Interviewer: We start with a nanobody against a bacterial DUF5678 domain-containing protein, each numbered sequentially along its chain.

Target: MTTRIVVDLPDNIYRRIETLARQSQRDVNDVVAEVVARSVRPFPVNTNRETMAREAAAFQRLHPSLVKEFAGRYVAILDGNLVDHDHDPVALLRRVRGNYPGRTVLRRKVEQVPEVILHFPSPRLSSRQ

Nanobody: QVQLVESGGGLVQAGGSLRLSCAASGFTISNSPVHWYRQAPGKEREWVAAIGPNGGNTHYADSVKGRFTISRDNAKNTVYLQMNSLKPEDTAVYYCNVLDQSTRDDVRSYWGQGTQVTVSA

The predicted pose of the binder on its target:
């Protein structure tokens, strides 16, 4: 059983929903229904993957600025903002865990191209032989 | 306009103490994490300590833990590094770093000019 409603959304909110639908190859109405259902559930569903997707999008948005100063370094992104950086990824991880306990923080190396990890081929096991 | 100025460096004997200051002008640092770094001759710049926004959590590199204390005074727009039990290996130029992201699409890192700390045996 489903109920239909009509709501007016501000244009900026609607554009964000369209972007999410396009990125996931889903209908806009399905995205709206999912967001509403998640928001009104008695117990929040843990969507760490969705949070990381948002921070990865923020990293891509910031990348033109990041590459100017932080090329070759690791950065930490939280809630769409750069909060820390280091050349040593272990040191960065320790700080982020201490400063932002329980938060999902993206840590990423700043390369000249933000999608360099998506290039093929990538043989991870060749060093065994 | 926007400046970070480190001060408080100098020459001190091993076992001594110094307090470094990082004073900001042209922007407010209370909402930003602030970091201290140091760079010894011939080495890469290394992270020393951090303090979170609004006097949040403090963190330290293992090499300085228990000897150094980072603090902030937001009314003076200043961060401090109290360095006790100094060792010759603490000799370096010390820099403060503040991350400023006032817009969604642009982030800047501000560095001071550095202050020299020299610890004699």
């Amino acid at each position: 059983m489903t109920t239909r409603i009509v709501v007016d959304l501000p244009d900026n909110i609607y554009r964000r929903i369209e972007t999410l639908a396009r990125q996931s190859q889903r209908d806009v109405n399905d995205v709206v229904a999912e967001v509403v259902a998640r928001s009104v559930r008695p117990f929040p569903v843990n969507t760490n993957r969705e949070t990381m997707a948002r921070e990865a999008a923020a990293f891509q948005r910031l990348h033109p600025s990041l590459v100017k100063e932080f090329a070759g370094r690791y950065v930490a992104i939280l809630d769409g903002n750069l909060v820390d950086h280091d050349h040593d990824p272990v040191a960065l991880l320790r700080r982020v865990r201490g400063n932002y306990p329980g938060r999902t923080v993206l840590r990423r190396k700043v390369e000249q191209v933000p999608e360099v990890i998506l290039h093929f081929p990538s043989p991870r096991l060749s060093s065994r032989q | 306009q926007v400046q970070l100025v480190e001060s408080g460096g100098g020459l001190v004997q091993a076992g001594g103490s110094l307090r470094l200051s990082c004073a900001a002008s042209g922007f407010t640092i209370s909402n930003s994490p602030v970091h201290w770094y140091r760079q010894a001759p011939g080495k890469e710049r290394e992270w020393v300590a951090a303090i979170g926004p609004n006097g949040g959590n403090t963190h330290y590199a293992d090499s300085v833990k228990g000897r150094f204390t980072i603090s902030r005074d937001n009314a003076k727009n200043t961060v401090y590094l109290q360095m006790n039990s100094l060792k010759p290996e603490d000799t370096a130029v010390y820099y403060c770093n503040v991350l400023d992201q006032s817009t969604r699409d642009d982030v800047r890192s501000y560095w001071g000019q550095g202050t020299q700390v020299t610890v004699s045996a």

How does it sit?

Designer: All structures and binding effects here are predictions, not experimental findings. CDR3 lies across the target's strand residues N81 to H85 and reaches helical R61, S65 and E69. CDR1 meets the target's V83 and D84, while CDR2 and framework W47 face its R95, G98 and N99.

Interviewer: What does S109→R do in CDR3?

Designer: The serine hydrogen-bonds to the target's E69 and rests against F70. Arginine is expected to reduce affinity sharply. No reliable pose emerges, so the cause is unclear.

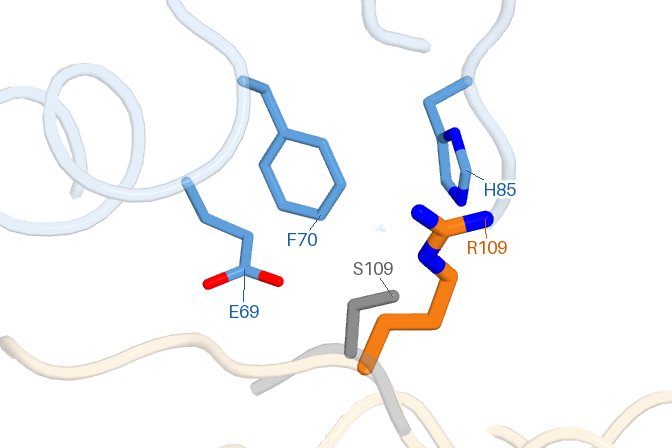
S109→R near target E69, F70 and H85, with the old side chain gray, the new one orange and target residues blue. Dashes in these pictures mark polar contacts in a single prediction; the text follows the consensus of the predictions, so the two can differ.

Interviewer: And G56→R with L99→P?

Designer: G56 in CDR2 has no steady partner, while L99 in CDR3 covers the target's L82 through H85. The pair is expected to hurt badly, and the model cannot place it confidently. Proline may distort the loop, though either change could be responsible.

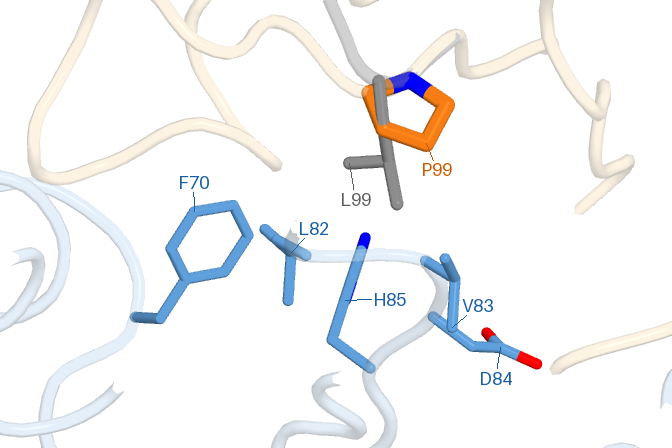
L99→P overlaid on the earlier pose, with target F70 and L82 through H85.

Interviewer: What about G52→Y in CDR2?

Designer: The glycine only grazes the target's N99. Affinity is expected to stay about level. Tyrosine packs and hydrogen-bonds with target Y100, but binder R104 loses its backbone bond to target R61, perhaps cancelling the gain.

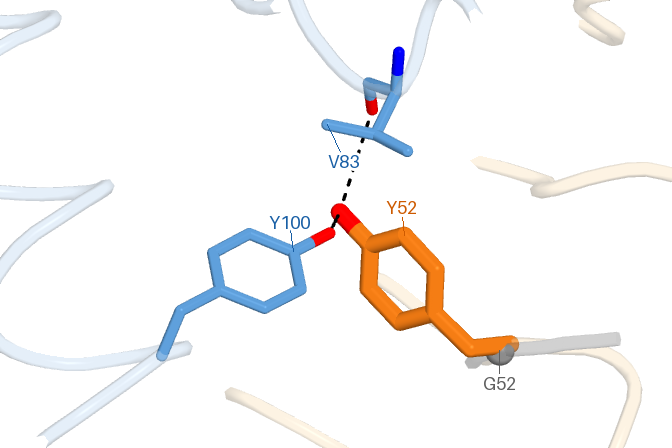
G52→Y in the new pose, with target V83 and Y100.

Interviewer: Suppose we combine P33→I, D106→E and S109→R.

Designer: P33 in CDR1 touches the target's V83, D106 in CDR3 hydrogen-bonds to its S65, and S109 holds its E69 and F70. Together the changes are expected to enhance affinity greatly, giving the best design so far. I33 packs against target D84, E106 brushes L62 and S65, and R109 keeps E69 and F70 while reaching H85, near the like-charged R73. Since the arginine fared poorly alone, its effect seems to depend on context; no single change can take the credit.

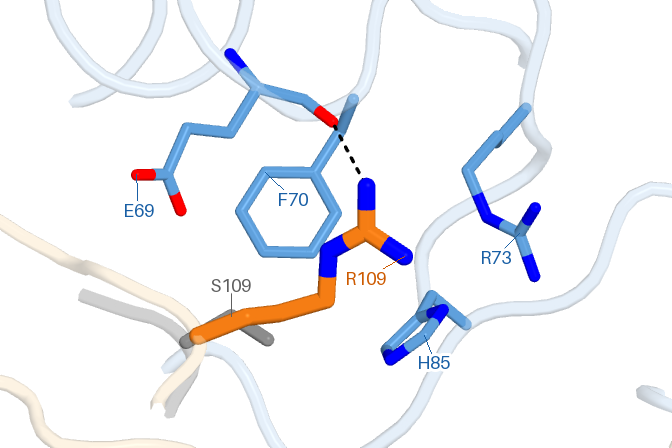
S109→R with target E69, F70, R73 and H85.

Interviewer: Building on that, what about P53→Y and V107→P?

Designer: P53 in CDR2 leans on the target's Y100. V107 in CDR3 nestles against its L66 and L82, with a backbone bond to S65. This variant is expected to hurt severely and has no dependable pose. Proline lacks a backbone NH and could disrupt that bond, but the tyrosine may also contribute.

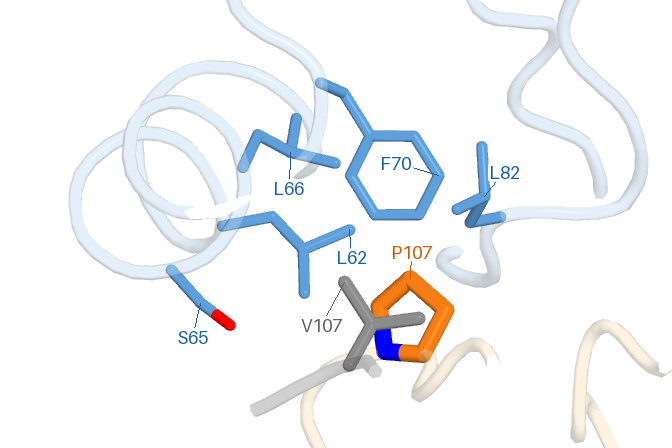
V107→P overlaid on the earlier pose, with target L62, S65, L66, F70 and L82.

Interviewer: How does G52→Y fare in this background?

Designer: Glycine still just skims the target's N99. This time tyrosine is expected to reduce affinity greatly, with no convincing pose. Room for a ring here apparently depends on the rest of the binder.

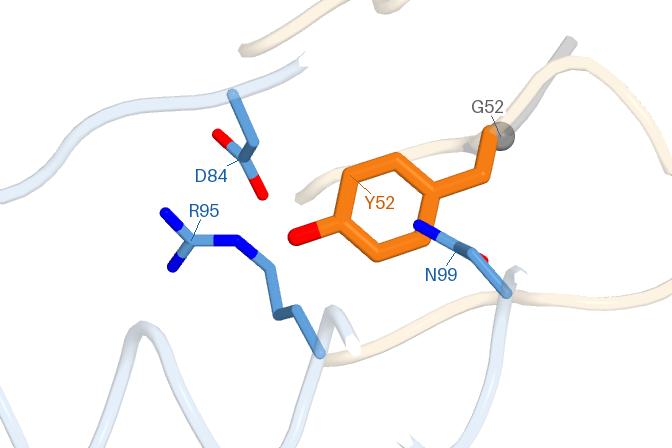
G52→Y overlaid on the earlier pose, with target D84, R95 and N99.

Interviewer: Take L99→V, R104→G and D105→Y, all in CDR3.

Designer: L99 spans the target's F70 and L82 through H85. R104 and D105 both contact its R61, the aspartate through a salt bridge. The combination is expected to hurt considerably. Valine reaches only target L82, and Y105 touches R61 without a charge pair. The shorter side chain plausibly underfills the patch, though its effect isn't isolated.

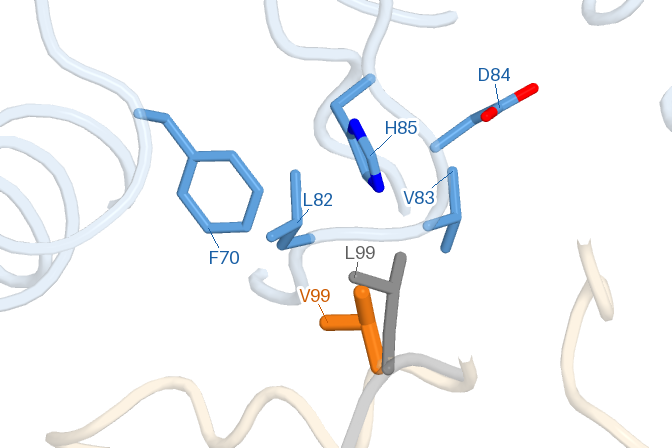
L99→V with target F70 and L82 through H85.

Interviewer: And P53→F, N54→A and N97→M?

Designer: In CDR2, P53 rests on the target's Y100 and N54 has no lasting contact; N97 in CDR3 scarcely meets its H85. A large loss of affinity is expected. F53 lies against target N81, A54 and M97 add little, and binder H35 loses target D84 and R95. That rearrangement may be the cost.

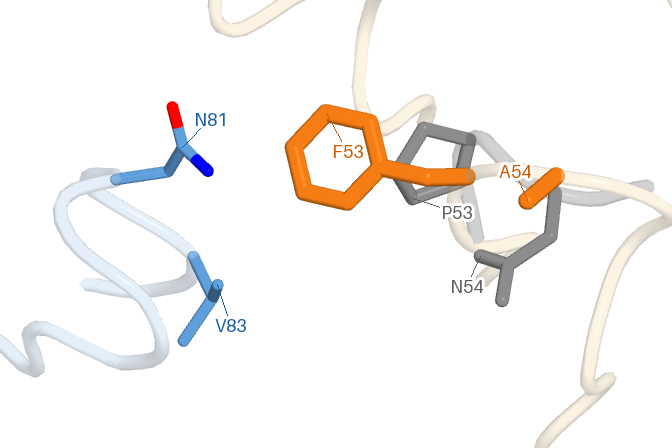
P53→F and N54→A in the new pose, with target N81 and V83.

Interviewer: What happens with I33→N alone?

Designer: Isoleucine packs against the target's D84. Asparagine is expected to reduce affinity. It hydrogen-bonds to the backbone of target V83 instead, which suggests nonpolar packing is worth more here than a polar bond.

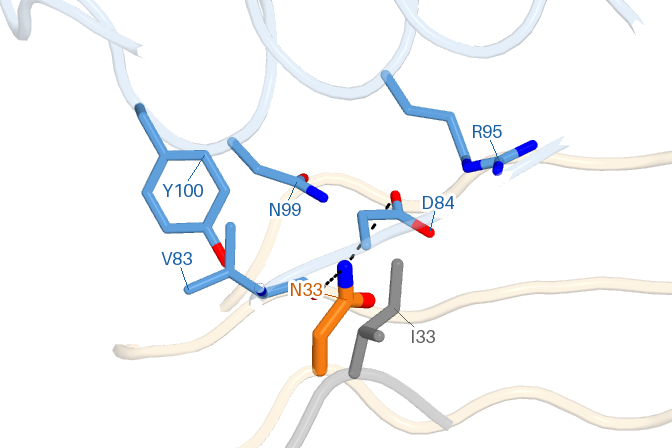
I33→N with target V83, D84, R95, N99 and Y100.

Interviewer: And N54→T?

Designer: N54 has no steady hold on the target. The change is expected to hurt markedly. Threonine finds no partner either, while binder H35 and H59 lose packing on target R95 and N99, respectively. An effect on loop shape is possible, but local contacts don't explain it.

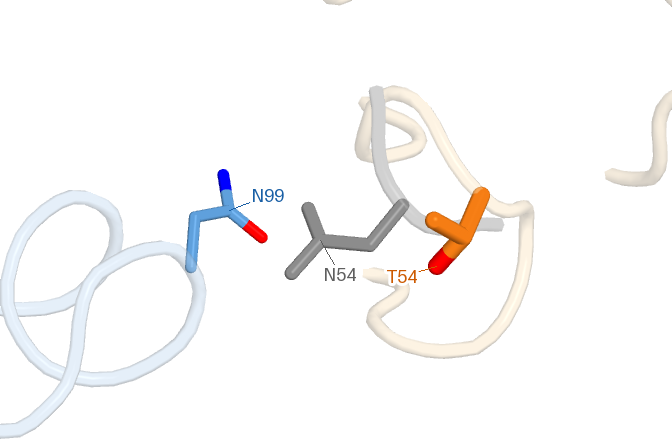
N54→T with target N99.

Interviewer: What about H35→K in CDR1?

Designer: Histidine hydrogen-bonds to the target's D84 and touches R95. Lysine is expected to reduce affinity substantially. It bonds to target H85 instead, the pose shifts, and binder W47 and N57 lose target R95 and G98. A flexible positive side chain seems a poor substitute for a ring, even near an aspartate.

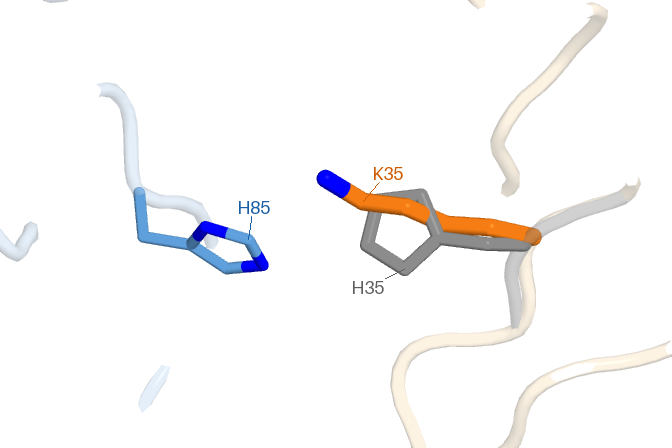
H35→K in the new pose, with target H85.

Interviewer: How about N57→L with D105→G?

Designer: N57 in CDR2 hydrogen-bonds to the target's G98 backbone, and D105 pairs with its R61. These changes are expected to hurt. Leucine contacts target D84, R95, N99 and Y100, while glycine hardly reaches R61. The pose moves and binder H35 loses target D84, so the new packing may come at the expense of existing anchors.

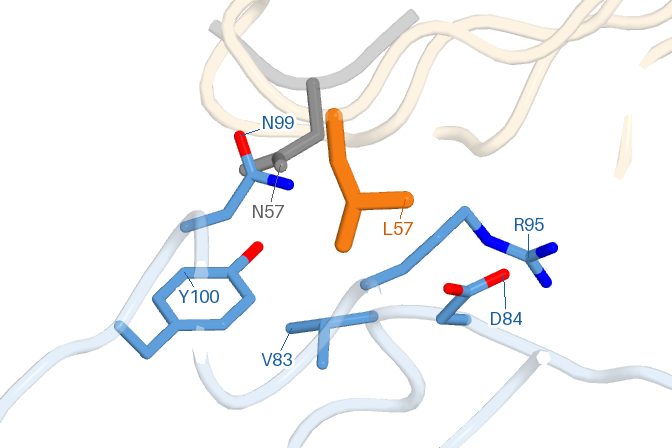
N57→L in the new pose, with target V83, D84, R95, N99 and Y100.

Interviewer: What if we make G52→A and R109→S?

Designer: G52 lightly touches the target's N99, and R109 contacts its E69, F70 and H85, close to R73. The pair is expected to help and becomes the best design so far. Alanine packs against target N99, serine retains E69 and F70, and binder N97 regains a hydrogen bond to target H85. Filling a small gap, relieving charge repulsion, or both could explain it.

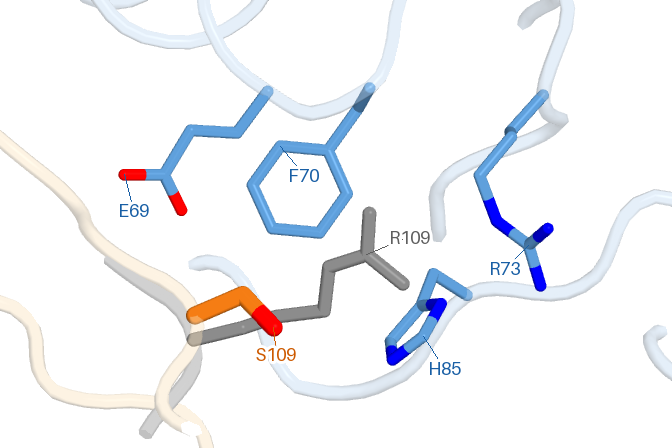
R109→S with target E69, F70, R73 and H85.

Interviewer: From there, consider P53→K, H59→Q and S109→Y.

Designer: P53 grazes the target's Y100, H59 in CDR2 lies against its R95 and hydrogen-bonds to N99, and S109 meets its E69 and F70. Affinity is expected to fall steeply. Without a trustworthy pose, the blame cannot be divided.

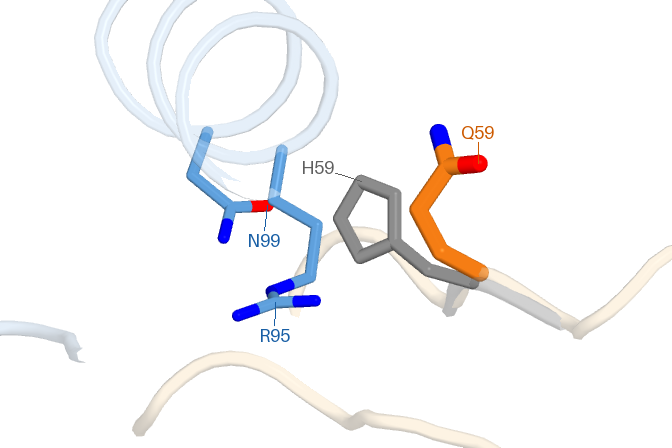
H59→Q overlaid on the earlier pose, with target R95 and N99.

Interviewer: And N97→S?

Designer: The asparagine hydrogen-bonds to the target's H85. Serine is expected to enhance affinity, making this the best design so far. It has no steady target contact, and some packing elsewhere disappears, so contacts don't account for the gain. Perhaps a smaller residue suits the base of CDR3.

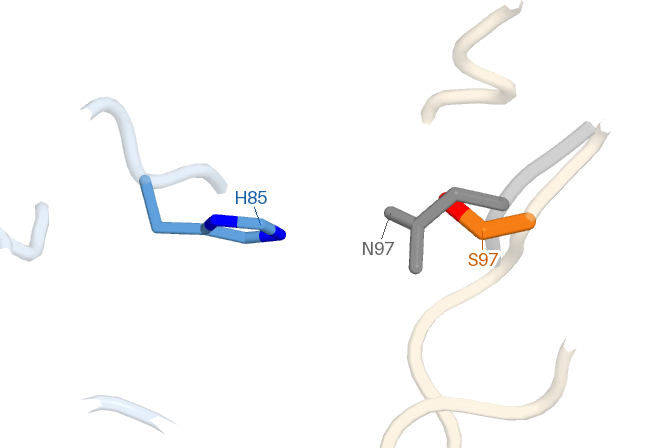
N97→S with target H85.

Interviewer: What does D105→S do to that design?

Designer: D105 forms the salt bridge with the target's R61. Little change in affinity is expected, so aspartate stays. Serine only brushes target R61, L62 and S65. The bridge seems dispensable, perhaps because water competes for both charges.

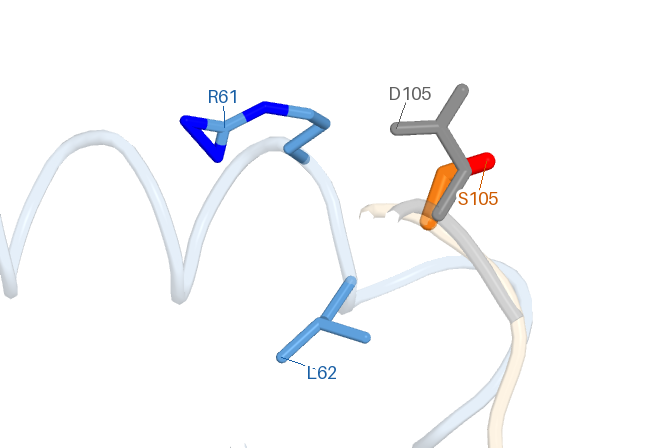
D105→S with target R61 and L62.

Interviewer: And H35→Y with N57→R?

Designer: H35 hydrogen-bonds to the target's D84, and N57 to its G98 backbone. The pair is expected to leave affinity much as it was, and isn't carried forward. Tyrosine keeps the D84 bond and adds one to the target's H85 backbone, while arginine rests against G98. Lost packing on target D84 and L62 may offset the additions.

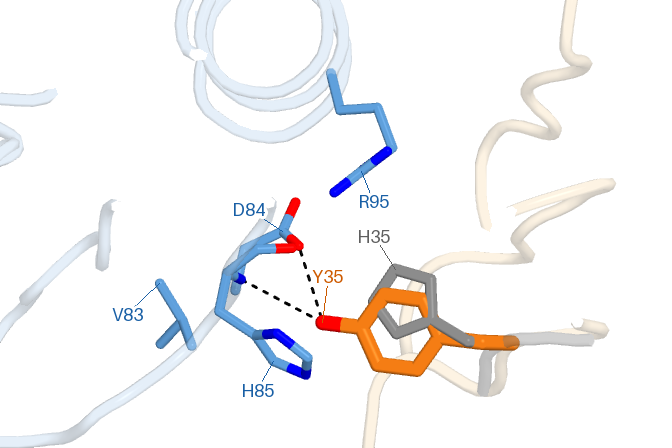
H35→Y with target V83, D84, H85 and R95.

Interviewer: Which design comes out best overall?

Designer: The one carrying P33→I, G52→A, N97→S and D106→E, with serine restored at 109. Its interface is confidently modelled, and it is expected to enhance affinity greatly over the start.

Final sequence: QVQLVESGGGLVQAGGSLRLSCAASGFTISNSIVHWYRQAPGKEREWVAAIAPNGGNTHYADSVKGRFTISRDNAKNTVYLQMNSLKPEDTAVYYCSVLDQSTRDEVRSYWGQGTQVTVSA

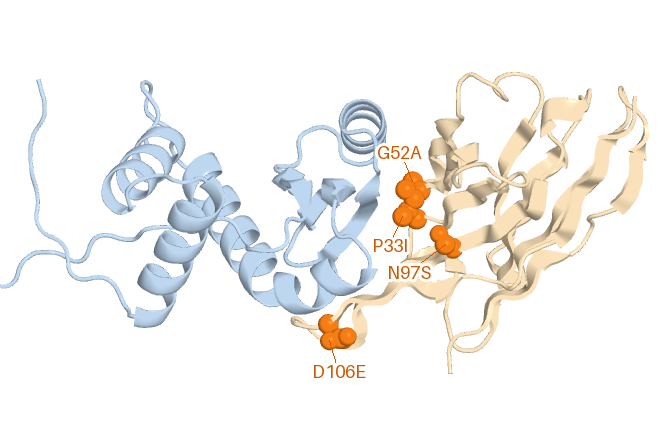
The final complex, with the target pale blue, the binder pale orange and changed side chains as orange spheres.

Interviewer: So what does this target want from a binder?

Designer: The predictions favor nonpolar CDR3 side chains, L99 and V107, over the target's hydrophobic L62, L66, F70 and L82. Around them, binder Q101 hydrogen-bonds to target G80, N81 and L82, and binder R108 and S109 engage target E69, though Q101 and R108 are never varied. At target D84, the predictions favor nonpolar packing from binder position 33 and a hydrogen-bonding ring at 35. Binder W47, N57 and H59 hold the target's R95, G98 and N99, with a small residue at 52. Serine suits binder position 97, while the charge at 105 looks optional.

They argue against lysine at 35, asparagine at 33, threonine at 54 and bulk at 52. Prolines at 99 or 107, replacements for P53 and large residues at 109 also look risky, although that evidence comes mostly from combined changes.